# Editing an antibody Fv against EutQ

The target is the ethanolamine utilization protein EutQ, or possibly one domain of it.

Target sequence: MTGVTVTKPSYSAAEDRDFGPAKIEHRTAGTALSKLGTYFMVFQEDFYSDPWQLQYEESIFVIKGQLRIREGDKVTVGDPGDLVVLPKGVIVEYGGDIGTEVVLSITPVNWRDEI

Starting Fv: VH: DVQLQESGPSLVKPSQTLSLTCSVTGDLIKVLYLSWIRKFPGNRLEYMGYVLVLGSTSYNPSLKSRISITRDTSKNQYYLDLNSVTTEDTATYYCANHTGEYWGQGTLVTVSA VL: DIVLTQSPATLSVTPGNSVSLSCRASQSVGSELHWYQQKSHESPRLLIKYAKRRMSGIPSRFRGRGRGTRFRLSINSVETEDFGMYFCQQSKEFPRTFGGGTKLEIK

Structure prediction before any mutation:
Amino acid sequence: MTGVTVTKPSYSAAEDRDFGPAKIEHRTAGTALSKLGTYFMVFQEDFYSDPWQLQYEESIFVIKGQLRIREGDKVTVGDPGDLVVLPKGVIVEYGGDIGTEVVLSITPVNWRDEI
Amino acid sequence: DVQLQESGPSLVKPSQTLSLTCSVTGDLIKVLYLSWIRKFPGNRLEYMGYVLVLGSTSYNPSLKSRISITRDTSKNQYYLDLNSVTTEDTATYYCANHTGEYWGQGTLVTVSA
Amino acid sequence: DIVLTQSPATLSVTPGNSVSLSCRASQSVGSELHWYQQKSHESPRLLIKYAKRRMSGIPSRFRGRGRGTRFRLSINSVETEDFGMYFCQQSKEFPRTFGGGTKLEIK
Repeated sequence: MTGVTVTKPSYSAAEDRDFGPAKIEHRTAGTALSKLGTYFMVFQEDFYSDPWQLQYEESIFVIKGQLRIREGDKVTVGDPGDLVVLPKGVIVEYGGDIGTEVVLSITPVNWRDEI
Repeated sequence: DVQLQESGPSLVKPSQTLSLTCSVTGDLIKVLYLSWIRKFPGNRLEYMGYVLVLGSTSYNPSLKSRISITRDTSKNQYYLDLNSVTTEDTATYYCANHTGEYWGQGTLVTVSA
Repeated sequence: DIVLTQSPATLSVTPGNSVSLSCRASQSVGSELHWYQQKSHESPRLLIKYAKRRMSGIPSRFRGRGRGTRFRLSINSVETEDFGMYFCQQSKEFPRTFGGGTKLEIK
């Protein structure tokens, strides 16, 4: 039985991976959550990720900096305190100023098992 | 891998509509939107526009209302229609995926009376 | 539209020597400048995206650099397979635009 738990930032070189211009950490990995996944991202470069079609619903809360989500030729900007909402199926590129930090959550976190 | 292939007529008369098809086979996730690019004699490249797999489009303003890019997802085919062509539309036409990583082989279309 | 100006228009080189190709943008494109190679009778091949990020399978003798309005593609120790046309392309603003190209030919 698992109860309320706390996960701490690690950004371990062995566990962390790049996501386009950003370093990403799955902060709910190994927890009791089976549907909701929460990730933290730090943008380290100022280019956009390759286009990706979301296989899940996603929300992104901007901690600091400026997040930019590009849909074709349209850019949606997220400033600190904003919540950016991405429905399943949208085709987007992720970008932001160097040093931008966000927390994002997706459901279902096990989307890879469905494909 | 994914493969793109253009098809259509190689000769079109002025004032007619140039119509081309891009057929996509293989790993379809590699084509989230499909672009049409043309190369004029003299090696000038022009980005004509794109269609997202979900249907929305963006067109180069230089082509105004002459261009239409559409798709049939059941056939994995994408279409370019260019209306009211002139000899200035003579070019090699390419389709390419969203990252520019995969291109068709190109098809030369000559506009001549 | 963002105009990309490539220079020189033609570059003659003996295999084994190194070259640098230039692309200048009419306004800043940040890092959204990409390089393509097109050999005779072939489709364009993406070499470098976002100014300096080499595509998989592209030899390390190809190196891109630059930011803003000034960009370069270097080819160290040119090989015979490298001859052809080179185009820069920007994706900062729609429509995406291409430079006029640099022809790399054997001296």

The site combines loop residues (target E45, D46, F47, Y48, D50, P51, G72, D73) with strand residues (target W52, Q53, R70, E71, G89, I91, E93). It is largely acidic, with some nonpolar surface and one arginine. Numbering runs sequentially along each chain and follows no antibody scheme. All structures and binding outcomes here come from computation, and none has been measured.

## Heavy-chain Y33F with light-chain S31A

Predicted affinity drops sharply under these edits. Heavy-chain Y33 in CDR-H1 rests against target P51, while light-chain S31 in CDR-L1 grazes target D46 and F47. Each edit removes a hydroxyl, but the mutant has no reliable pose, and neither can be blamed individually.

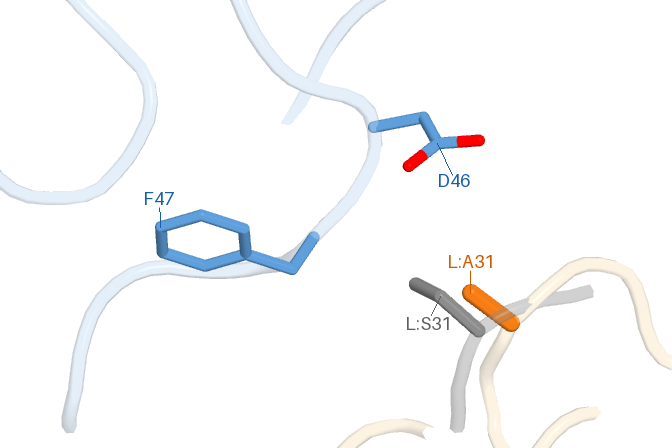
Light-chain S31A near target D46 and F47, with the old side chain gray, the new one orange and the target's residues blue. The close-ups each come from a single predicted structure, whose polar contacts are dashed; some don't hold up in repeat predictions, and the text doesn't count them.

## Heavy-chain L54Y

L54Y is predicted to enhance affinity. The CDR-H2 leucine lies against target I91. Tyrosine keeps that contact and adds a hydrogen bond to target E71, so a ring with a polar tip seems to suit this mixed surface. This mutant becomes the running best.

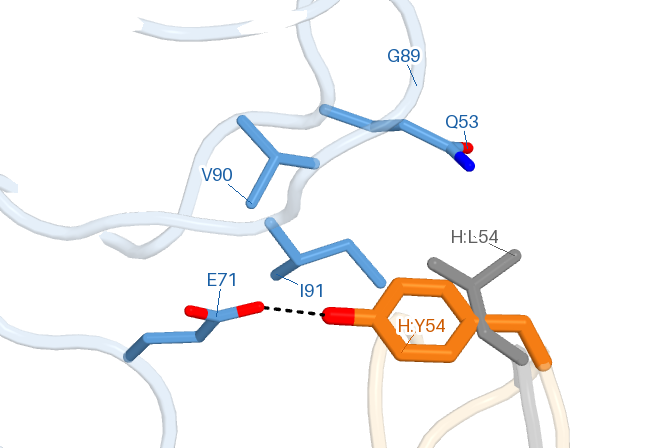
Heavy-chain L54Y with target Q53, E71, G89, V90 and I91.

## Light-chain Y50L

The Y50L mutant is a weaker predicted binder than the running best. In CDR-L2, tyrosine nestles against target F47 and Y48 and hydrogen-bonds to target R70. Leucine keeps only F47, and the salt bridge from light-chain R53 to target E45 also goes. A branched side chain probably covers this aromatic patch less well than a ring.

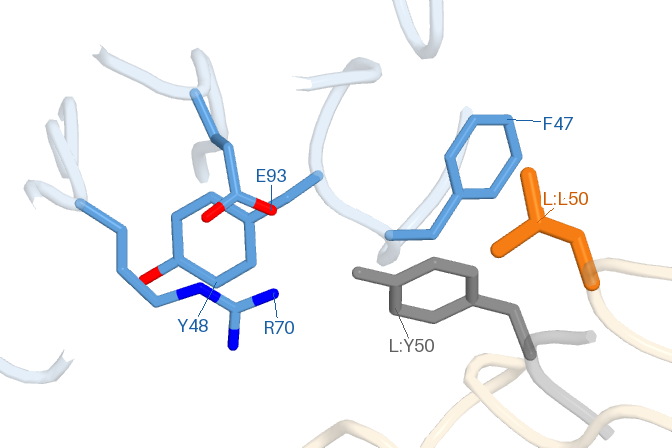
Light-chain Y50L with target F47, Y48, R70 and E93.

## Light-chain F94R

Under F94R, computed affinity falls. This CDR-L3 residue touches target D73 before and after, but arginine forms no salt bridge with it. Meanwhile, heavy-chain Y50 loses a hydrogen bond to target D73 and light-chain R53 loses its bridge to target E45. The new charge apparently disturbs existing contacts without earning its own.

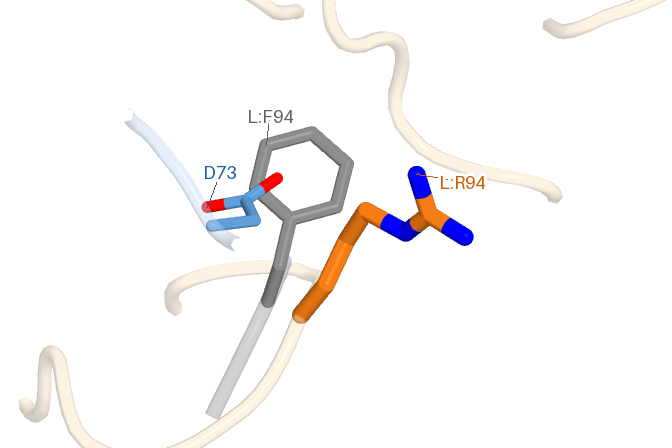
Light-chain F94R beside target D73.

## Heavy-chain H98M

H98M is roughly affinity-neutral in the model. The CDR-H3 histidine leans on target P51, whereas methionine only brushes target G72, and light-chain R96 ends up near the like-charged target R70. Histidine's contact seems to contribute little. The running best keeps H98.

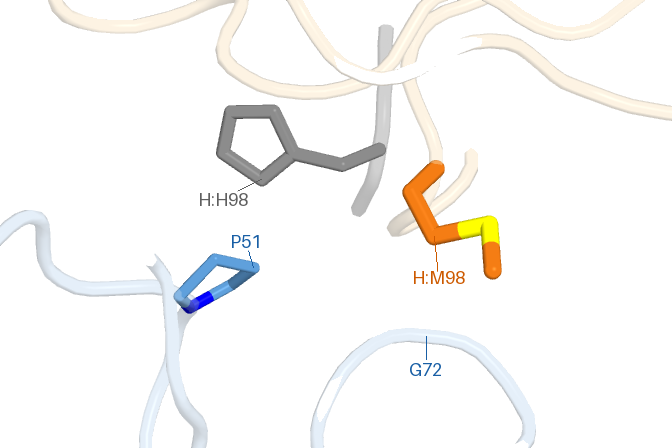
Heavy-chain H98M with target P51 and G72.

## Light-chain S31D/E32I

This mutant is predicted to bind far more weakly than the running best. There, light-chain S31 hydrogen-bonds to the backbone of target D46, while its neighbor E32 contacts target Y48 and forms a salt bridge with target R70. The edits put an acid near an acid and remove R70's charge partner. Either could hurt, and there is no dependable pose to tell them apart.

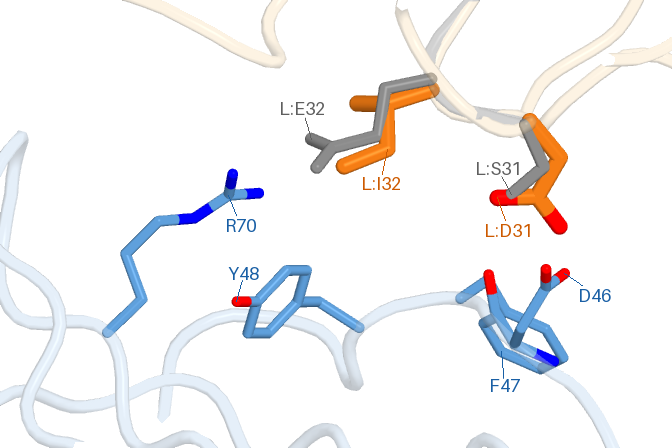
Light-chain S31D/E32I laid onto the earlier design's pose, with target D46, F47, Y48 and R70.

## Light-chain E32M

With E32M, modelled affinity goes down. Methionine keeps contact with target Y48 and adds F47, but cannot form the salt bridge to target R70. Light-chain Y50 also trades its hydrogen bond with target R70 for one to the Y48 backbone, and light-chain S31 loses its bond to target D46. Extra nonpolar contact appears to be a poor substitute for the charge pair.

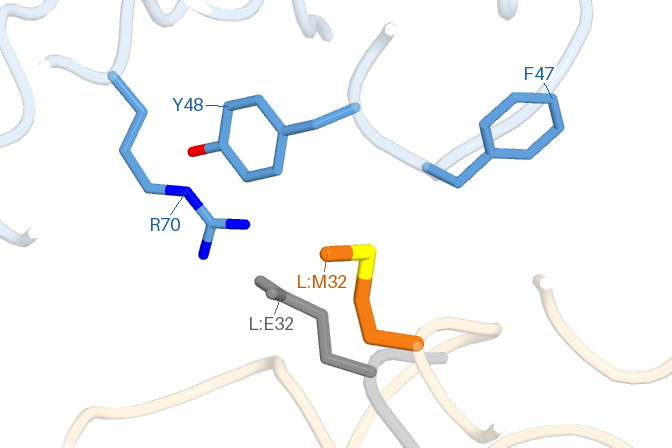
Light-chain E32M with target F47, Y48 and R70.

## Heavy-chain Y50N

Y50N is predicted to be about neutral for affinity. The CDR-H2 tyrosine touches target G72 and hydrogen-bonds to both backbone and side chain of target D73. Asparagine keeps only the side-chain bond. Light-chain R96 gains a salt bridge to target D73 as heavy-chain S58 loses its bond there, so gains and losses may cancel. Tyrosine stays.

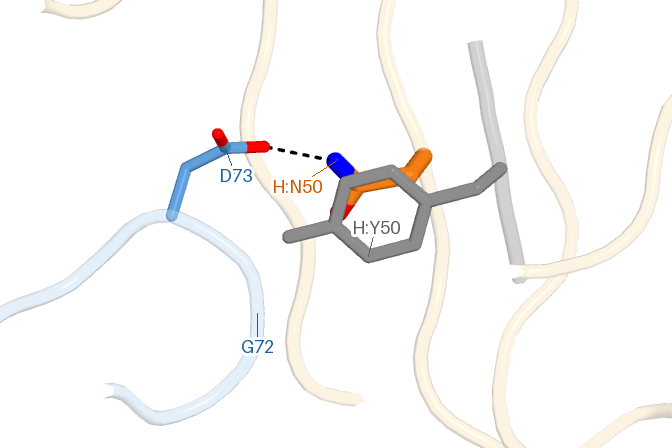
Heavy-chain Y50N with target G72 and D73.

## Light-chain S91D

The S91D mutant is a weaker binder than the running best in the prediction. This CDR-L3 position keeps its backbone hydrogen bond to target R70 and adds a salt bridge to it, while heavy-chain L32 loses contact with target Q53. The contacts don't readily explain the decline, though confining another carboxylate near light-chain E32 could be costly.

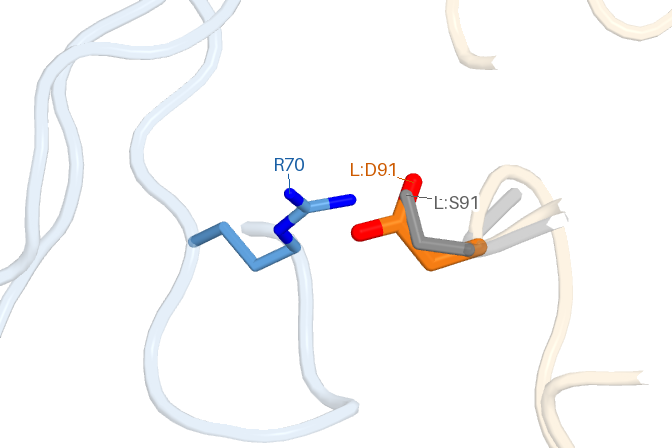
Light-chain S91D beside target R70.

## Light-chain S31D

Under S31D alone, predicted affinity plunges. Serine's hydrogen bond to the target D46 backbone disappears, and the aspartate sits against target F47, close to D46's negative charge. Repulsion is the likely cause. This edit could account for the S31D/E32I result by itself.

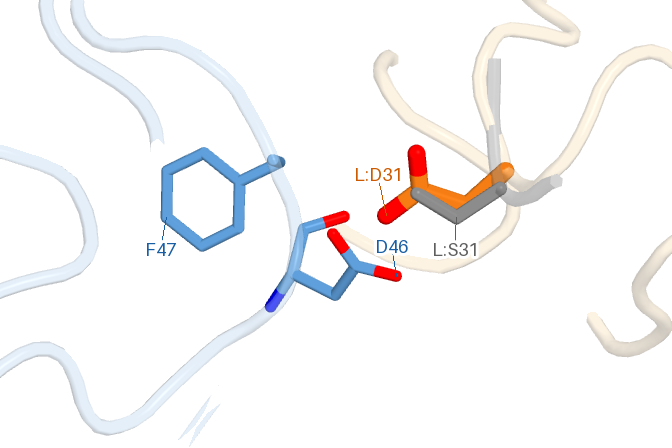
Light-chain S31D with target D46 and F47.

## Light-chain R53G

R53G is computed to reduce affinity. The CDR-L2 arginine pairs with target E45 and lies along target F47, while glycine makes no lasting contact. Heavy-chain L32 and Y33 also lose touch with target Q53 and P51, respectively. A long, positive side chain seems well matched to an acid next to an aromatic ring.

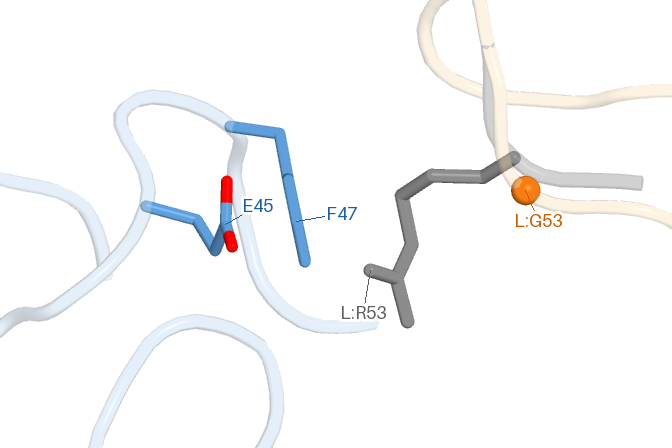
Light-chain R53G with target E45 and F47.

## Light-chain Y50I/F94D

This mutant is a far weaker predicted binder than the running best. It removes the ring that meets target F47 and Y48, and puts an acid at the position facing target D73. Both are plausible liabilities, but they are not separated here, and the model finds no trustworthy pose.

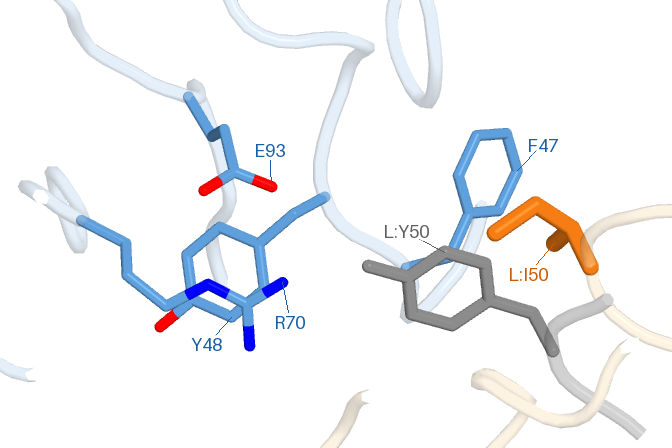
Light-chain Y50I with target F47, Y48, R70 and E93.

## Light-chain Y50F

With Y50F, predicted affinity hardly moves. Phenylalanine gives up the hydrogen bond to target R70 but still meets both F47 and Y48. Read alongside Y50L, this suggests the ring matters more than the hydroxyl. The running best retains tyrosine.

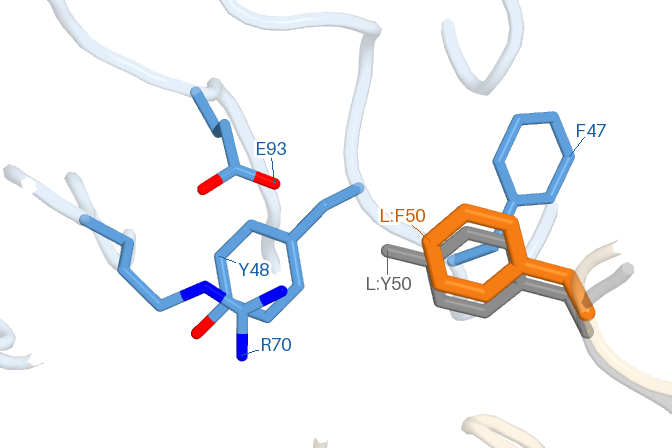
Light-chain Y50F with target F47, Y48, R70 and E93.

## Light-chain E32R

E32R is strongly affinity-reducing in the model. It replaces target R70's salt-bridge partner with another positive charge, and no convincing pose emerges. Repulsion would fit the order seen here: glutamate best, neutral methionine worse, arginine far worse.

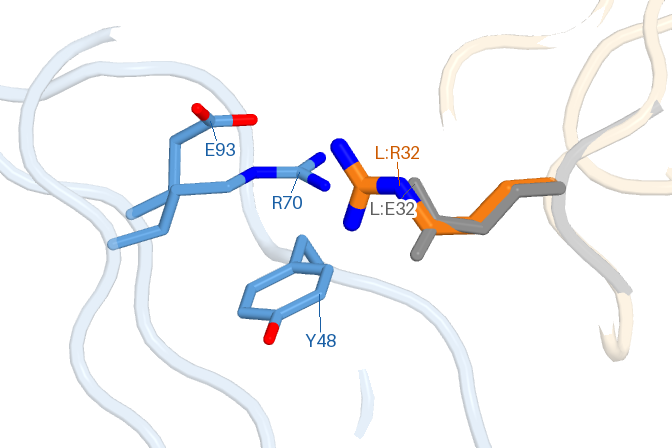
Light-chain E32R laid onto the earlier design's pose, with target Y48, R70 and E93.

## Heavy-chain Y54W with light-chain S31D

This mutant is expected to bind much more weakly than the running best. Tryptophan replaces the tyrosine that meets target E71 and I91, and aspartate replaces the serine bonded to target D46. The pose is unresolved. Since S31D alone causes a large drop, we learn little about tryptophan.

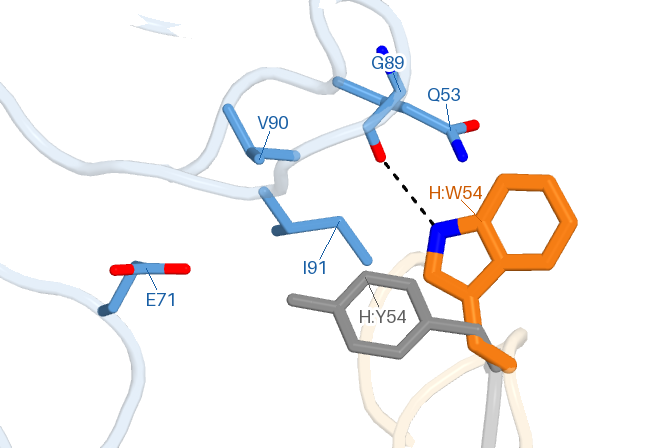
Heavy-chain Y54W with target Q53, E71, G89, V90 and I91.

## Light-chain K49P

Under K49P, predicted affinity rises. This framework lysine, just before CDR-L2, forms a salt bridge with target D50, whereas proline has no persistent target contact. Hydrogen bonds from heavy-chain Y50 to target D73 and heavy-chain Y54 to target E71 also go. The contacts don't explain the gain; an effect on loop shape is only a guess. The edit joins L54Y in the running best.

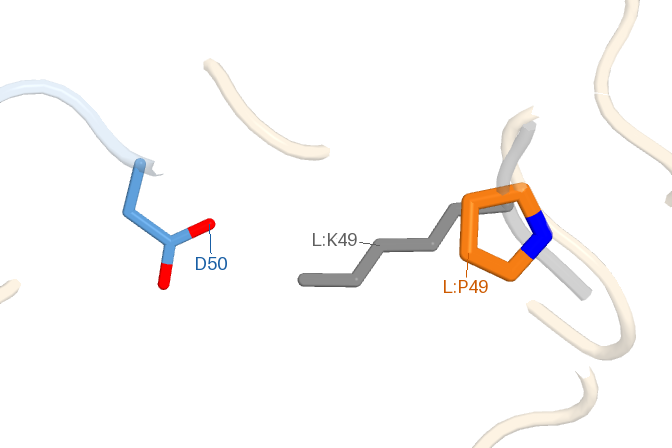
Light-chain K49P near target D50.

## Heavy-chain S56K/H98R

S56K/H98R is predicted to enhance affinity. Position 56 in CDR-H2 makes no sustained target contact as either serine or lysine. R98 keeps histidine's contact with target P51, adds a hydrogen bond to the target G72 backbone and forms a salt bridge with target E93. These may outweigh the like charges of heavy-chain R98 and light-chain R96 near target R70. Lysine could also help against an acidic surface, so the credit belongs to the pair. Both are carried forward.

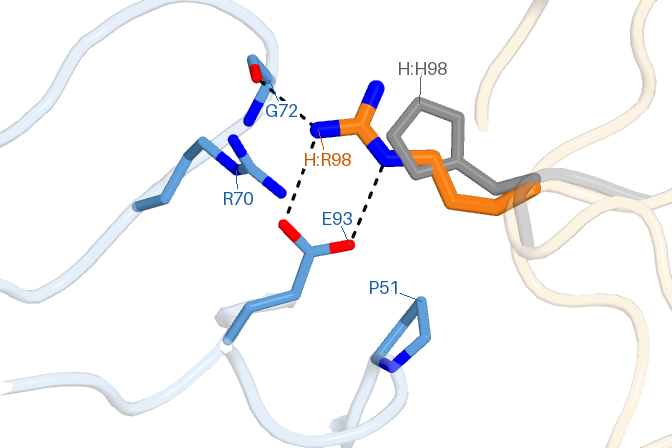
Heavy-chain H98R with target P51, R70, G72 and E93.

## The final design

The best design overall carries heavy-chain L54Y/S56K/H98R and light-chain K49P. It is predicted to bind far better than the start, with a confidently modelled interface.

Final Fv: VH: DVQLQESGPSLVKPSQTLSLTCSVTGDLIKVLYLSWIRKFPGNRLEYMGYVLVYGKTSYNPSLKSRISITRDTSKNQYYLDLNSVTTEDTATYYCANRTGEYWGQGTLVTVSA VL: DIVLTQSPATLSVTPGNSVSLSCRASQSVGSELHWYQQKSHESPRLLIPYAKRRMSGIPSRFRGRGRGTRFRLSINSVETEDFGMYFCQQSKEFPRTFGGGTKLEIK

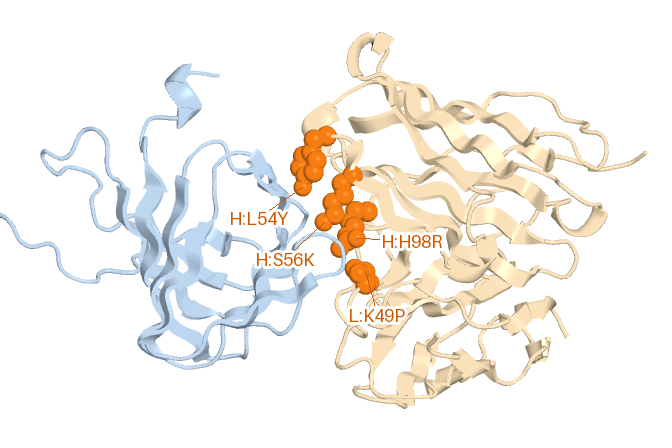
The whole final complex, with the target pale blue, the binder pale orange and side chains that differ from the start as orange spheres.

## What this target wants from a binder

On the light chain, the predictions favor an acid at 32 for target R70, an aromatic ring at 50 for target F47 and Y48, and arginine at 53 for target E45. They prefer serine at 31 and 91, phenylalanine at 94 and, for unclear reasons, proline at 49. Light-chain R67 pairs with target D46 but is never varied.

On the heavy chain, L32 and Y33 cover the surface around target P51 and I91, though neither is tested alone. Tyrosine is favored at 54 beside target I91, even though its bond to target E71 does not persist. Position 50 accepts tyrosine or asparagine as a hydrogen-bond partner for target D73. Arginine at 98, reaching target E93, is favored together with lysine at 56.

Above all, the predictions argue against an acid at light-chain 31 or a positive charge at light-chain 32. Opposite charge alone is no guarantee either, since light-chain S91D and F94R both lower predicted affinity.